The target was a clan AA aspartic protease from the TACK group of archaea, or possibly a single domain of that protein. Its binding site was a largely hydrophobic patch of beta strands, bordered by loops and a helical stretch that carried a few charged side chains.

Target sequence: MGVRVKIKVNMLNKEIETIALANSGFETDTPQLLVPKNFLVLNEINLDNLGKPVIMEYDTAGGSIAMYVYPRSCRVRVVEPDTVSREVIVDLVISPIEREVVMSDALIEELGIILLSPRKGLWRFVNDPVDKIRESYKPTYW

Starting design, a 73-residue minibinder: MKLGEKETYEFIDEDGNDVTMTIEAVEAEDAKTKEPYVAIFIYIKYKKTGKAERHLVPMKKKTFNKLVKALNQ

Here is the predicted structure of the unmutated complex.
């Protein structure tokens, strides 16, 4: 369960559409998009062209794990049938264990997403009418 | 192998698959503490299926240097 939204990720002259989990428990200082390794493989992303990675440690249930981070390496927007969000510059984080694309809390906020009911998959944009309810997409696994 | 250079190896794995493995290592650092790391990239491609795997192995530079030292003894 959770809120999943459709996003477009723009990097290296490519635009990739996917479903991303809005995980408010993924707390970051800057907007971050966490992607599975297979996201890179299946979309033929050449990491050489993203510049030099830095390392960041992330807390997991099994302990701290170090991940490659490409700061400010891509742009993300939410797309809906009726509207699109502003585009946000994000750090790309590559997860060795995750199967979903995951948005950090800072990214959720910058995209203007309000989580109404994560359990029921309900959300809206900040700029939506207060009674607007948008529904989660089904997950995409990589 | 020099940092930033890719090395490619071909071999038959335990299951009989013909594979290529490309390895690259670059200098990196912890974004907060600036502790030195070696960021290792491993790309495996299976010849028969075209399937690929990517492994990203961050290693503290002092650990990497211990391994290099042990290898050269």
């Amino acid at each position: 369960m959770g809120v999943r939204v459709k996003i477009k990720v723009n990097m290296l002259n490519k635009e990739i559409e996917t479903i991303a989990l809005a995980n408010s428990g993924f707390e970051t200082d800057t907007p971050q998009l966490l992607v599975p390794k297979n996201f890179l493989v299946l979309n033929e992303i050449n990491l050489d062209n993203l510049g030099k990675p830095v390392i960041m440690e992330y807390d997991t249930a099994g302990g701290s794990i170090a991940m490659y981070v490409y700061p400010r390496s891509c742009r993300v927007r939410v797309v809906e049938p009726d509207t699109v969000s502003r585009e946000v510059i994000v750090d790309l984080v590559i997860s060795p264990i995750e199967r979903e694309v995951v948005m950090s809390d800072a990214l959720i906020e910058e995209l203007g997403i309000i989580l109404l009911s994560p359990r029921k998959g309900l959300w809206r944009f900040v700029n939506d009418p207060v009674d607007k309810i948008r529904e989660s997409y089904k997950p995409t696994y990589w | 192998m020099k940092l930033g250079e890719k090395e490619t190896y071909e071999f038959i794995d335990e299951d009989g698959n013909d594979v290529t493995m490309t390895i690259e290592a670059v200098e990196a650092e912890d974004a907060k503490t600036k502790e030195p790391y070696v960021a290792i990239f491993i790309y495996i491609k299976y010849k028969k299926t075209g399937k690929a795997e990517r492994h990203l192995v961050p290693m503290k530079k002092k650990t990497f240097n211990k391994l290099v030292k042990a290898l050269n003894q």

None of these binders was made or assayed, and every structure and effect on binding was computed.

In the starting model, the target's Tyr68 lay against the binder's Ala39, Phe41, Leu56 and Pro58, and was hydrogen bonded to the binder's backbone at Ile40 and Val57. Nearby, the binder's Glu29 and Ala31 paired backbone to backbone with the target's Ile55. Each candidate below made one or two swaps in the best design so far and was compared with it.

The first candidate, with glutamine in place of Glu27 and histidine in place of Ala39, had far lower predicted affinity. The binder's Glu27, on its second strand, had only grazed the target's Lys52, whereas Ala39, on the third, had rested against the target's Tyr68. No reliable binding arrangement emerged. Histidine may have crowded the tyrosine, although the two swaps were not separated.

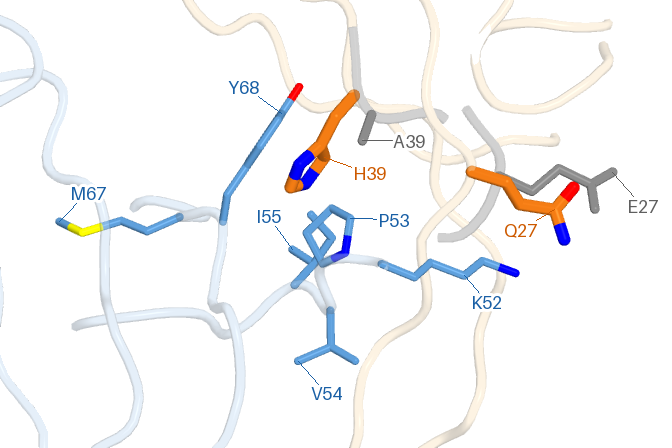
His39 and Gln27 (orange, with the old side chains gray) are laid onto the earlier pose beside the target's Lys52 and Tyr68 (blue). Each close-up shows one of several predicted models, with close polar atoms joined by dashes; only those that persist from model to model count as bonds in the text.

Phenylalanine in place of Val26, together with tyrosine in place of Phe41, was predicted to diminish binding sharply. The valine had brushed the target's Pro53, and the original phenylalanine had lain against the target's Leu47, Pro53 and Tyr68. The candidate could not be placed with confidence, perhaps because this nonpolar patch had little room for extra bulk or a hydroxyl.

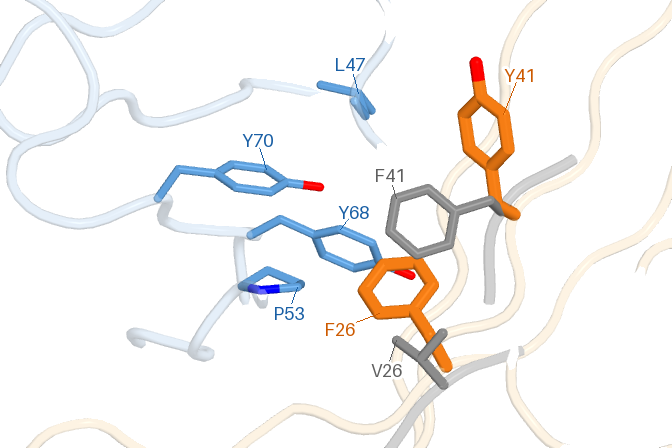
The binder's Tyr41 and Phe26 are overlaid on the earlier pose near the target's Leu47, Pro53 and Tyr68.

Glutamate in place of Ala31 and tryptophan in place of Tyr37 were together predicted to be harmless, but brought no gain and were not kept. The glutamate, in a binder loop, preserved alanine's contacts with the target's Val54 and Met56 and its backbone bond to Ile55. Tryptophan touched the target's Ile55 as tyrosine had, and also reached Ala66.

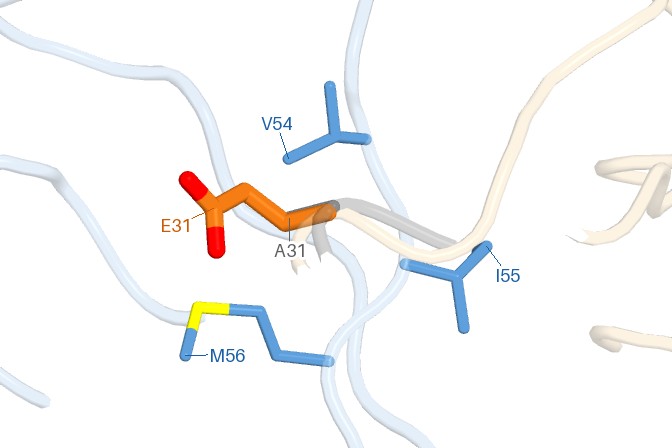
Glutamate in place of Ala31 is shown with the target's Val54, Ile55 and Met56.

On its own, serine in place of Ala31 was predicted to be very harmful. The alanine had nestled against the target's Val54 and Met56, and with serine the modelled complex became uncertain. A hydroxyl might suit those nonpolar neighbours poorly, but polarity alone could not explain the result, since glutamate had been tolerated there alongside the tryptophan swap.

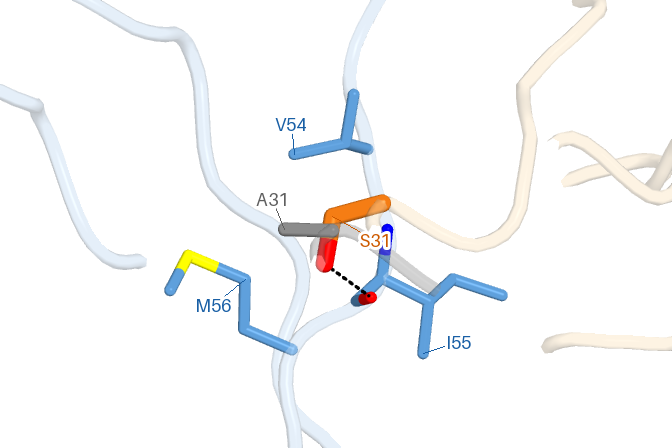
Serine in place of Ala31 appears beside the target's Val54, Ile55 and Met56.

Predicted affinity was much lower with tryptophan in place of Leu56 and phenylalanine in place of Val57. On the binder's fourth strand, the leucine had contacted the target's Tyr68 and Ile94, while the valine's backbone had bonded to Tyr68. No dependable pose remained, and two large rings may have disturbed that close fit.

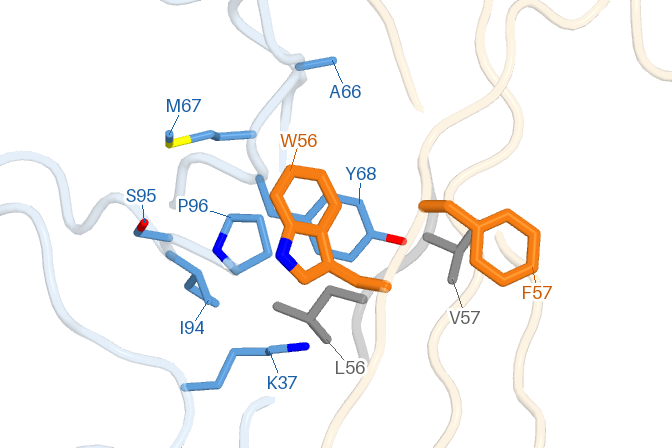
The binder's new Trp56 and Phe57 are drawn with the target's Tyr68, Ile94 and Pro96.

A candidate combining glutamate in place of Ala31 with phenylalanine in place of Pro58 was predicted to destabilize the complex severely. The proline had sat against the target's Ala66 and Tyr68, and the new contacts could not be established. Because the glutamate had been tolerated earlier, suspicion fell mainly on the bulky phenylalanine.

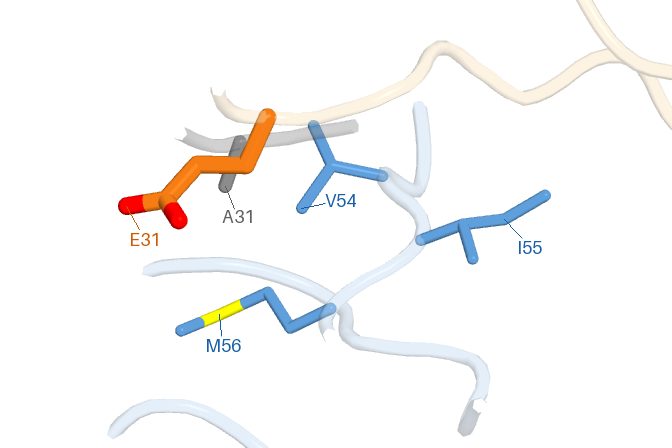
The swap to glutamate at binder position 31 is shown near the target's Val54 and Met56.

Tryptophan in place of Tyr37, this time with methionine in place of Leu56, left predicted affinity about unchanged. Tryptophan again added the target's Ala66 to its contact with Ile55. The flexible methionine retained the target's Tyr68 and Ile94 and reached Lys37, while the binder's Arg54 picked up the target's Val41. Touching more residues brought no computed advantage, and the starting design stayed.

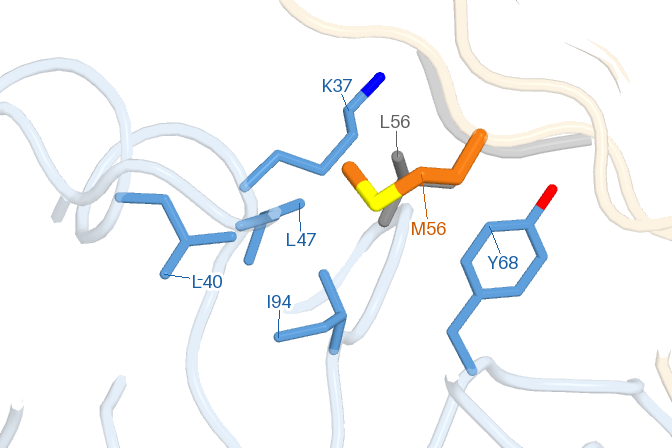
Methionine in place of Leu56 is shown among the target's Lys37, Tyr68 and Ile94.

Arginine in place of Asp30 and serine in place of Ala31 were predicted to diminish binding greatly. The binder's Asp30 had been close to the target's Glu57, so reversing its charge might have turned repulsion into attraction. Yet no convincing complex resulted. Serine alone had been enough for a large predicted loss, which left arginine's effect unknown.

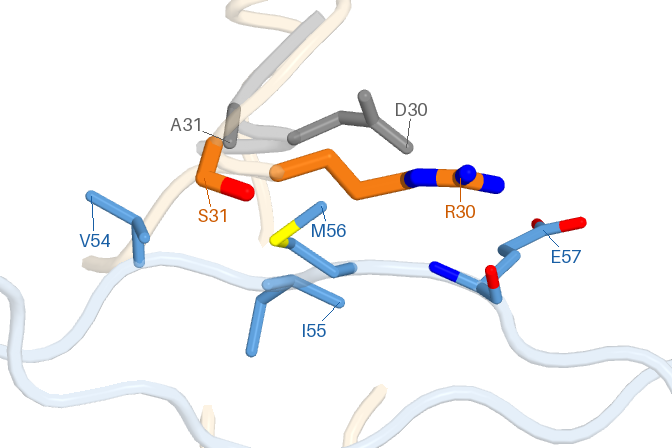
The binder's Arg30 and Ser31 are superimposed on the earlier pose by the target's Met56 and Glu57.

Arginine in place of Ala39 was predicted to be highly harmful by itself. A methyl group against the target's Tyr68 gave way to a long, charged side chain, and the binder no longer had a well-defined placement. The likely reading was that this spot offered too little room, or too little water, for arginine.

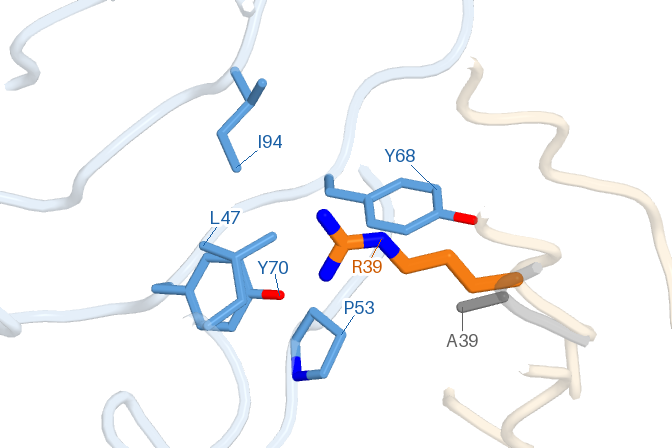
Arginine in place of Ala39 is laid onto the earlier pose among the target's Pro53, Tyr68 and Tyr70.

With glycine in place of Asp30, predicted affinity was far lower. The swap removed the like charge near the target's Glu57, but left no trustworthy pose, so the contacts did not explain the loss. Glycine's flexibility may have loosened the binder's second strand just between the residues that paired with the target's Ile55.

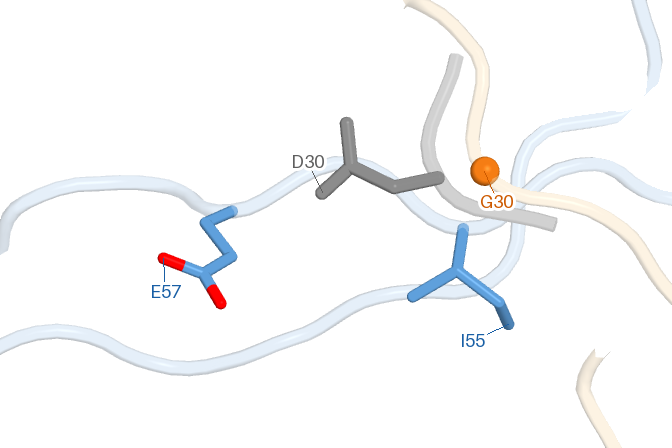
Glycine in place of Asp30 is shown with the target's Ile55 and Glu57.

Leucine in place of Arg54 was predicted to boost binding greatly. The arginine, on the binder's fourth strand, had leaned on the target's Leu47. With leucine, the position instead made a backbone hydrogen bond to the target's Lys37. A shorter, uncharged side chain plausibly let the strand settle beside the target's helical stretch, which offered a positive lysine and nonpolar neighbours. This candidate became the best design so far.

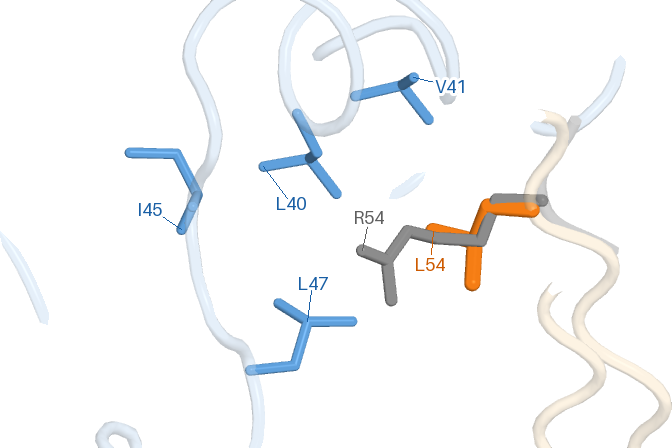
Leucine in place of Arg54 appears with the target's Leu40, Val41, Ile45 and Leu47.

Tyrosine in place of Ala31, paired with glutamate in place of Leu54, was predicted to destabilize that complex strongly. Tyrosine kept the contacts with the target's Val54, Ile55 and Met56, and glutamate kept the backbone bond to its Lys37, so no lost contact accounted for the result. Restoring a charge near the nonpolar part of the helix may have been costly, but tyrosine could also have contributed.

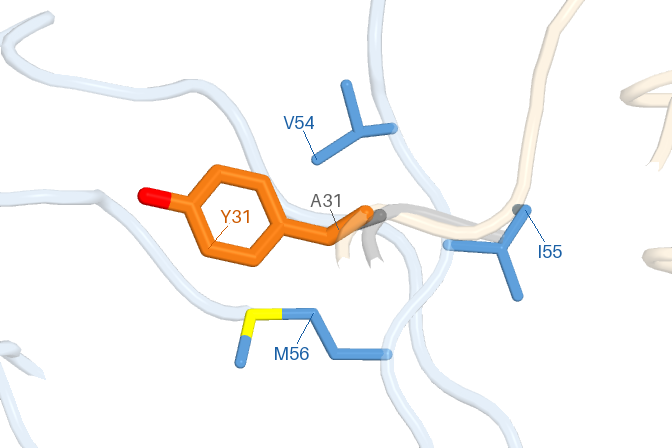
Tyrosine in place of Ala31 is drawn beside the target's Val54, Ile55 and Met56.

Phenylalanine in place of both Glu29 and Leu56 gave lower predicted affinity. Binder position 29 kept its backbone bond to the target's Ile55. The ring at binder position 56 added the target's Leu47 to Tyr68 and Ile94, and the binder's Leu54 reached the target's Val41. However, the binder's Phe41 and Pro58 parted from the target's Pro53 and Ala66, respectively, suggesting that new packing came at the expense of the existing fit.

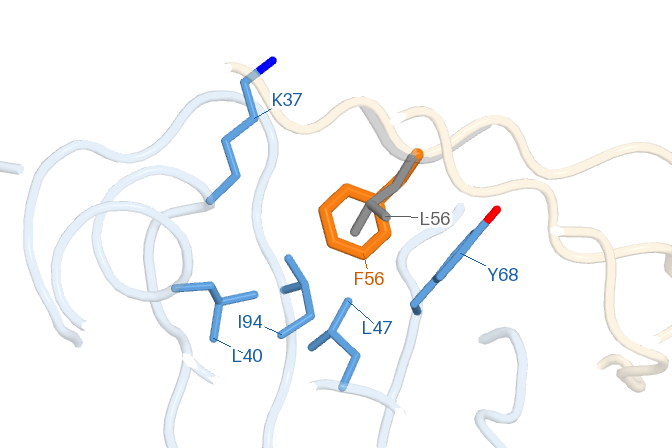
Phenylalanine in place of Leu56 is shown among the target's Leu47, Tyr68 and Ile94.

Tyrosine in place of Leu56 and phenylalanine in place of Pro58 were predicted to be very harmful together. Both original residues had bordered the target's Tyr68, with leucine also touching its Ile94 and proline its Ile55 and Ala66. The candidate had no credible bound position. As with earlier aromatic swaps at these sites, crowding seemed a reasonable explanation.

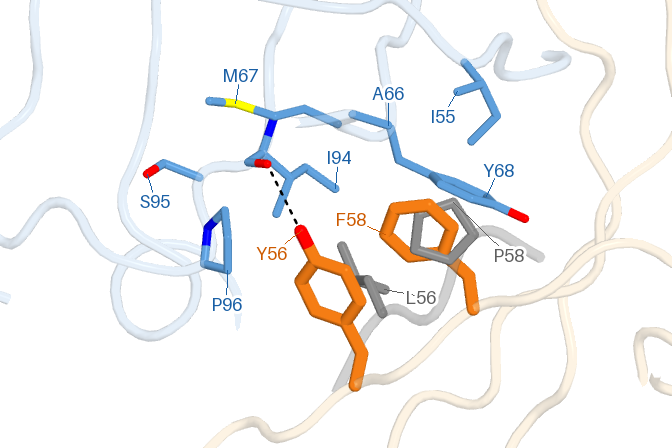
The binder's new Tyr56 and Phe58 appear with the target's Ala66, Tyr68 and Ile94.

Predicted affinity was higher with methionine in place of Tyr37 and leucine in place of Lys61. Methionine maintained the contact with the target's Ile55, while position 61, in the binder's helix, had no lasting target contact before or after. Elsewhere, the binder's Val26 met the target's Pro53, and its Glu27 formed a salt bridge and packed with the target's Lys52. The binder's Phe41 and Pro58 lost the target's Pro53 and Ala66, respectively. The binder may have reseated toward its second strand, though neither swap could be credited alone. Both were carried forward.

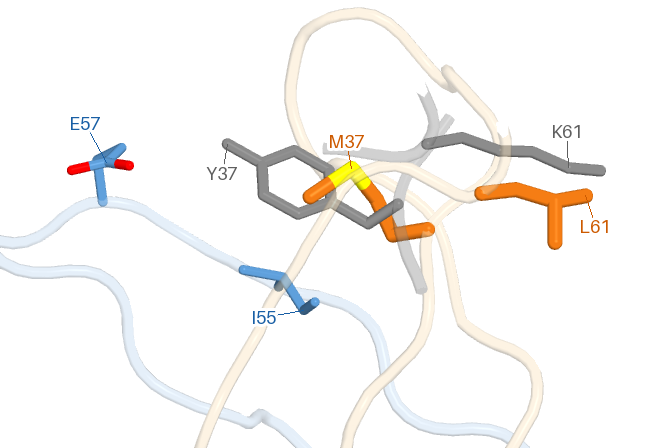
The swaps to Met37 and Leu61 in the binder are shown with the target's Ile55 and Glu57.

Asparagine in place of Glu24 and glutamine in place of Glu29 were predicted to stabilize the complex. The binder's Glu24 had been near the target's similarly charged Asp48, which the neutral asparagine only skimmed. Glutamine preserved the backbone pairing with the target's Ile55, and the binder's Leu56 gained the target's Pro96. Reduced repulsion was a plausible cause, although the swaps were only assessed together. Both joined the best design so far.

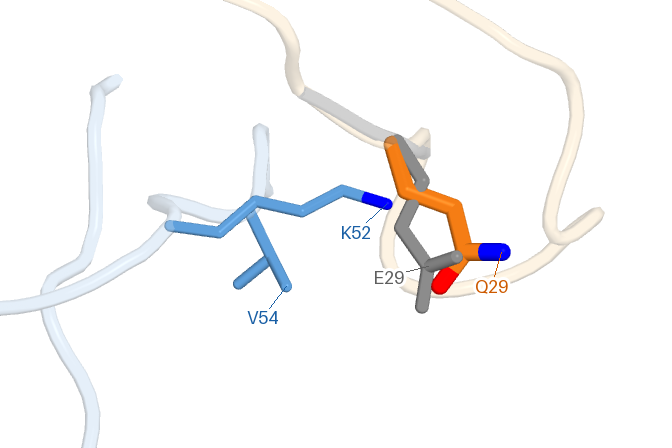
Glutamine in place of Glu29 is drawn near the target's Lys52 and Val54.

Proline in place of Glu27, with asparagine in place of Ala39, was predicted to diminish binding steeply. The swaps removed the glutamate that bridged to the target's Lys52 and put a larger, polar group beside its Tyr68, leaving the pose unresolved. Proline also lacks the backbone hydrogen used in strand pairing, so either swap could have been responsible.

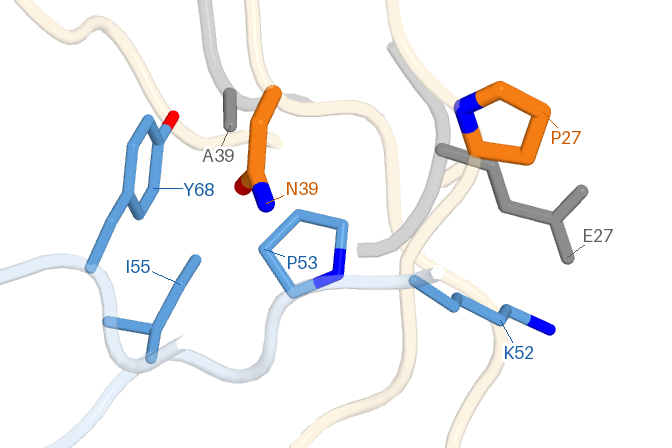
The binder's new Asn39 and Pro27 are shown with the target's Lys52 and Tyr68.

Glutamine in place of His55 and isoleucine in place of Pro58 were predicted to be harmful. The histidine had made no consistent contact, and glutamine only brushed the target's Lys37. Isoleucine retained proline's contacts with the target's Ile55 and Tyr68 and added Ala66. These contacts offered no clear reason for the decline.

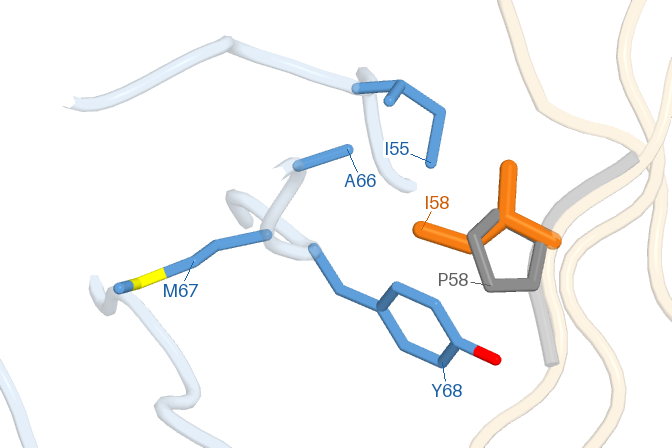
Isoleucine in place of Pro58 appears among the target's Ile55, Ala66 and Tyr68.

The candidate with serine in place of Ala28 and glutamine in place of Ala39 had much lower predicted affinity. The first alanine had fitted against the target's Pro53 and Ile55, and the second against its Tyr68. No reliable complex was obtained, possibly because larger, polar groups suited these close nonpolar contacts poorly.

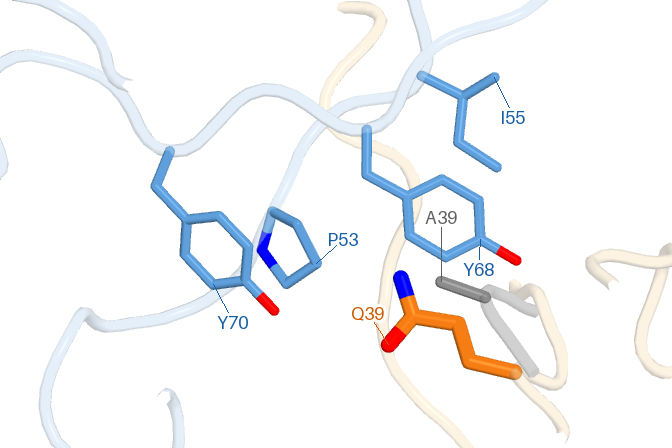
Glutamine in place of Ala39 is overlaid on the earlier pose near the target's Ile55, Tyr68 and Tyr70.

The best design overall differed from the start by Asn24, Gln29, Met37, Leu54 and Leu61. Its predicted affinity was far higher, and its interface was modelled with confidence.

Final sequence: MKLGEKETYEFIDEDGNDVTMTINAVEAQDAKTKEPMVAIFIYIKYKKTGKAELHLVPMKLKTFNKLVKALNQ

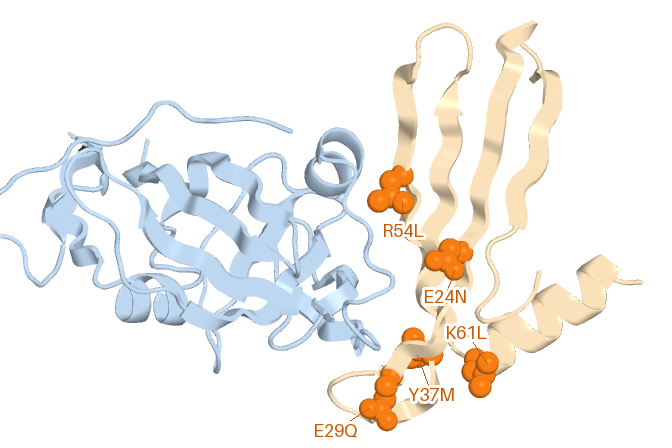
The whole final complex shows the target in pale blue, the binder in pale orange and the side chains changed from the start as orange spheres.

The predictions favored a close, nonpolar fit around the target's Tyr68, supplied by the binder's Ala39, Phe41, Leu56 and Pro58, with backbone bonds from Ile40 and Val57. Every candidate with a larger, more polar residue at binder position 39, an aromatic ring at 56 or a replacement for Pro58 fared worse, though most carried a second swap. Along the target's Ile55, the predictions favored backbone pairing through binder positions 29 and 31, with Ala28 and Met37 alongside, and argued against glycine at 30 or serine at 31.

The clearest predicted gain came from leucine at binder position 54, which finally lay against the target's Lys37 and Val41 and did better than the charged variants. Among the charged contacts, the favored design had salt bridges from its Lys6 and Glu27 to the target's Asp48 and Lys52, respectively, and neutral amides at its own positions 24 and 29. Extra bulk was best treated with caution, since additional contacts often failed to raise predicted affinity.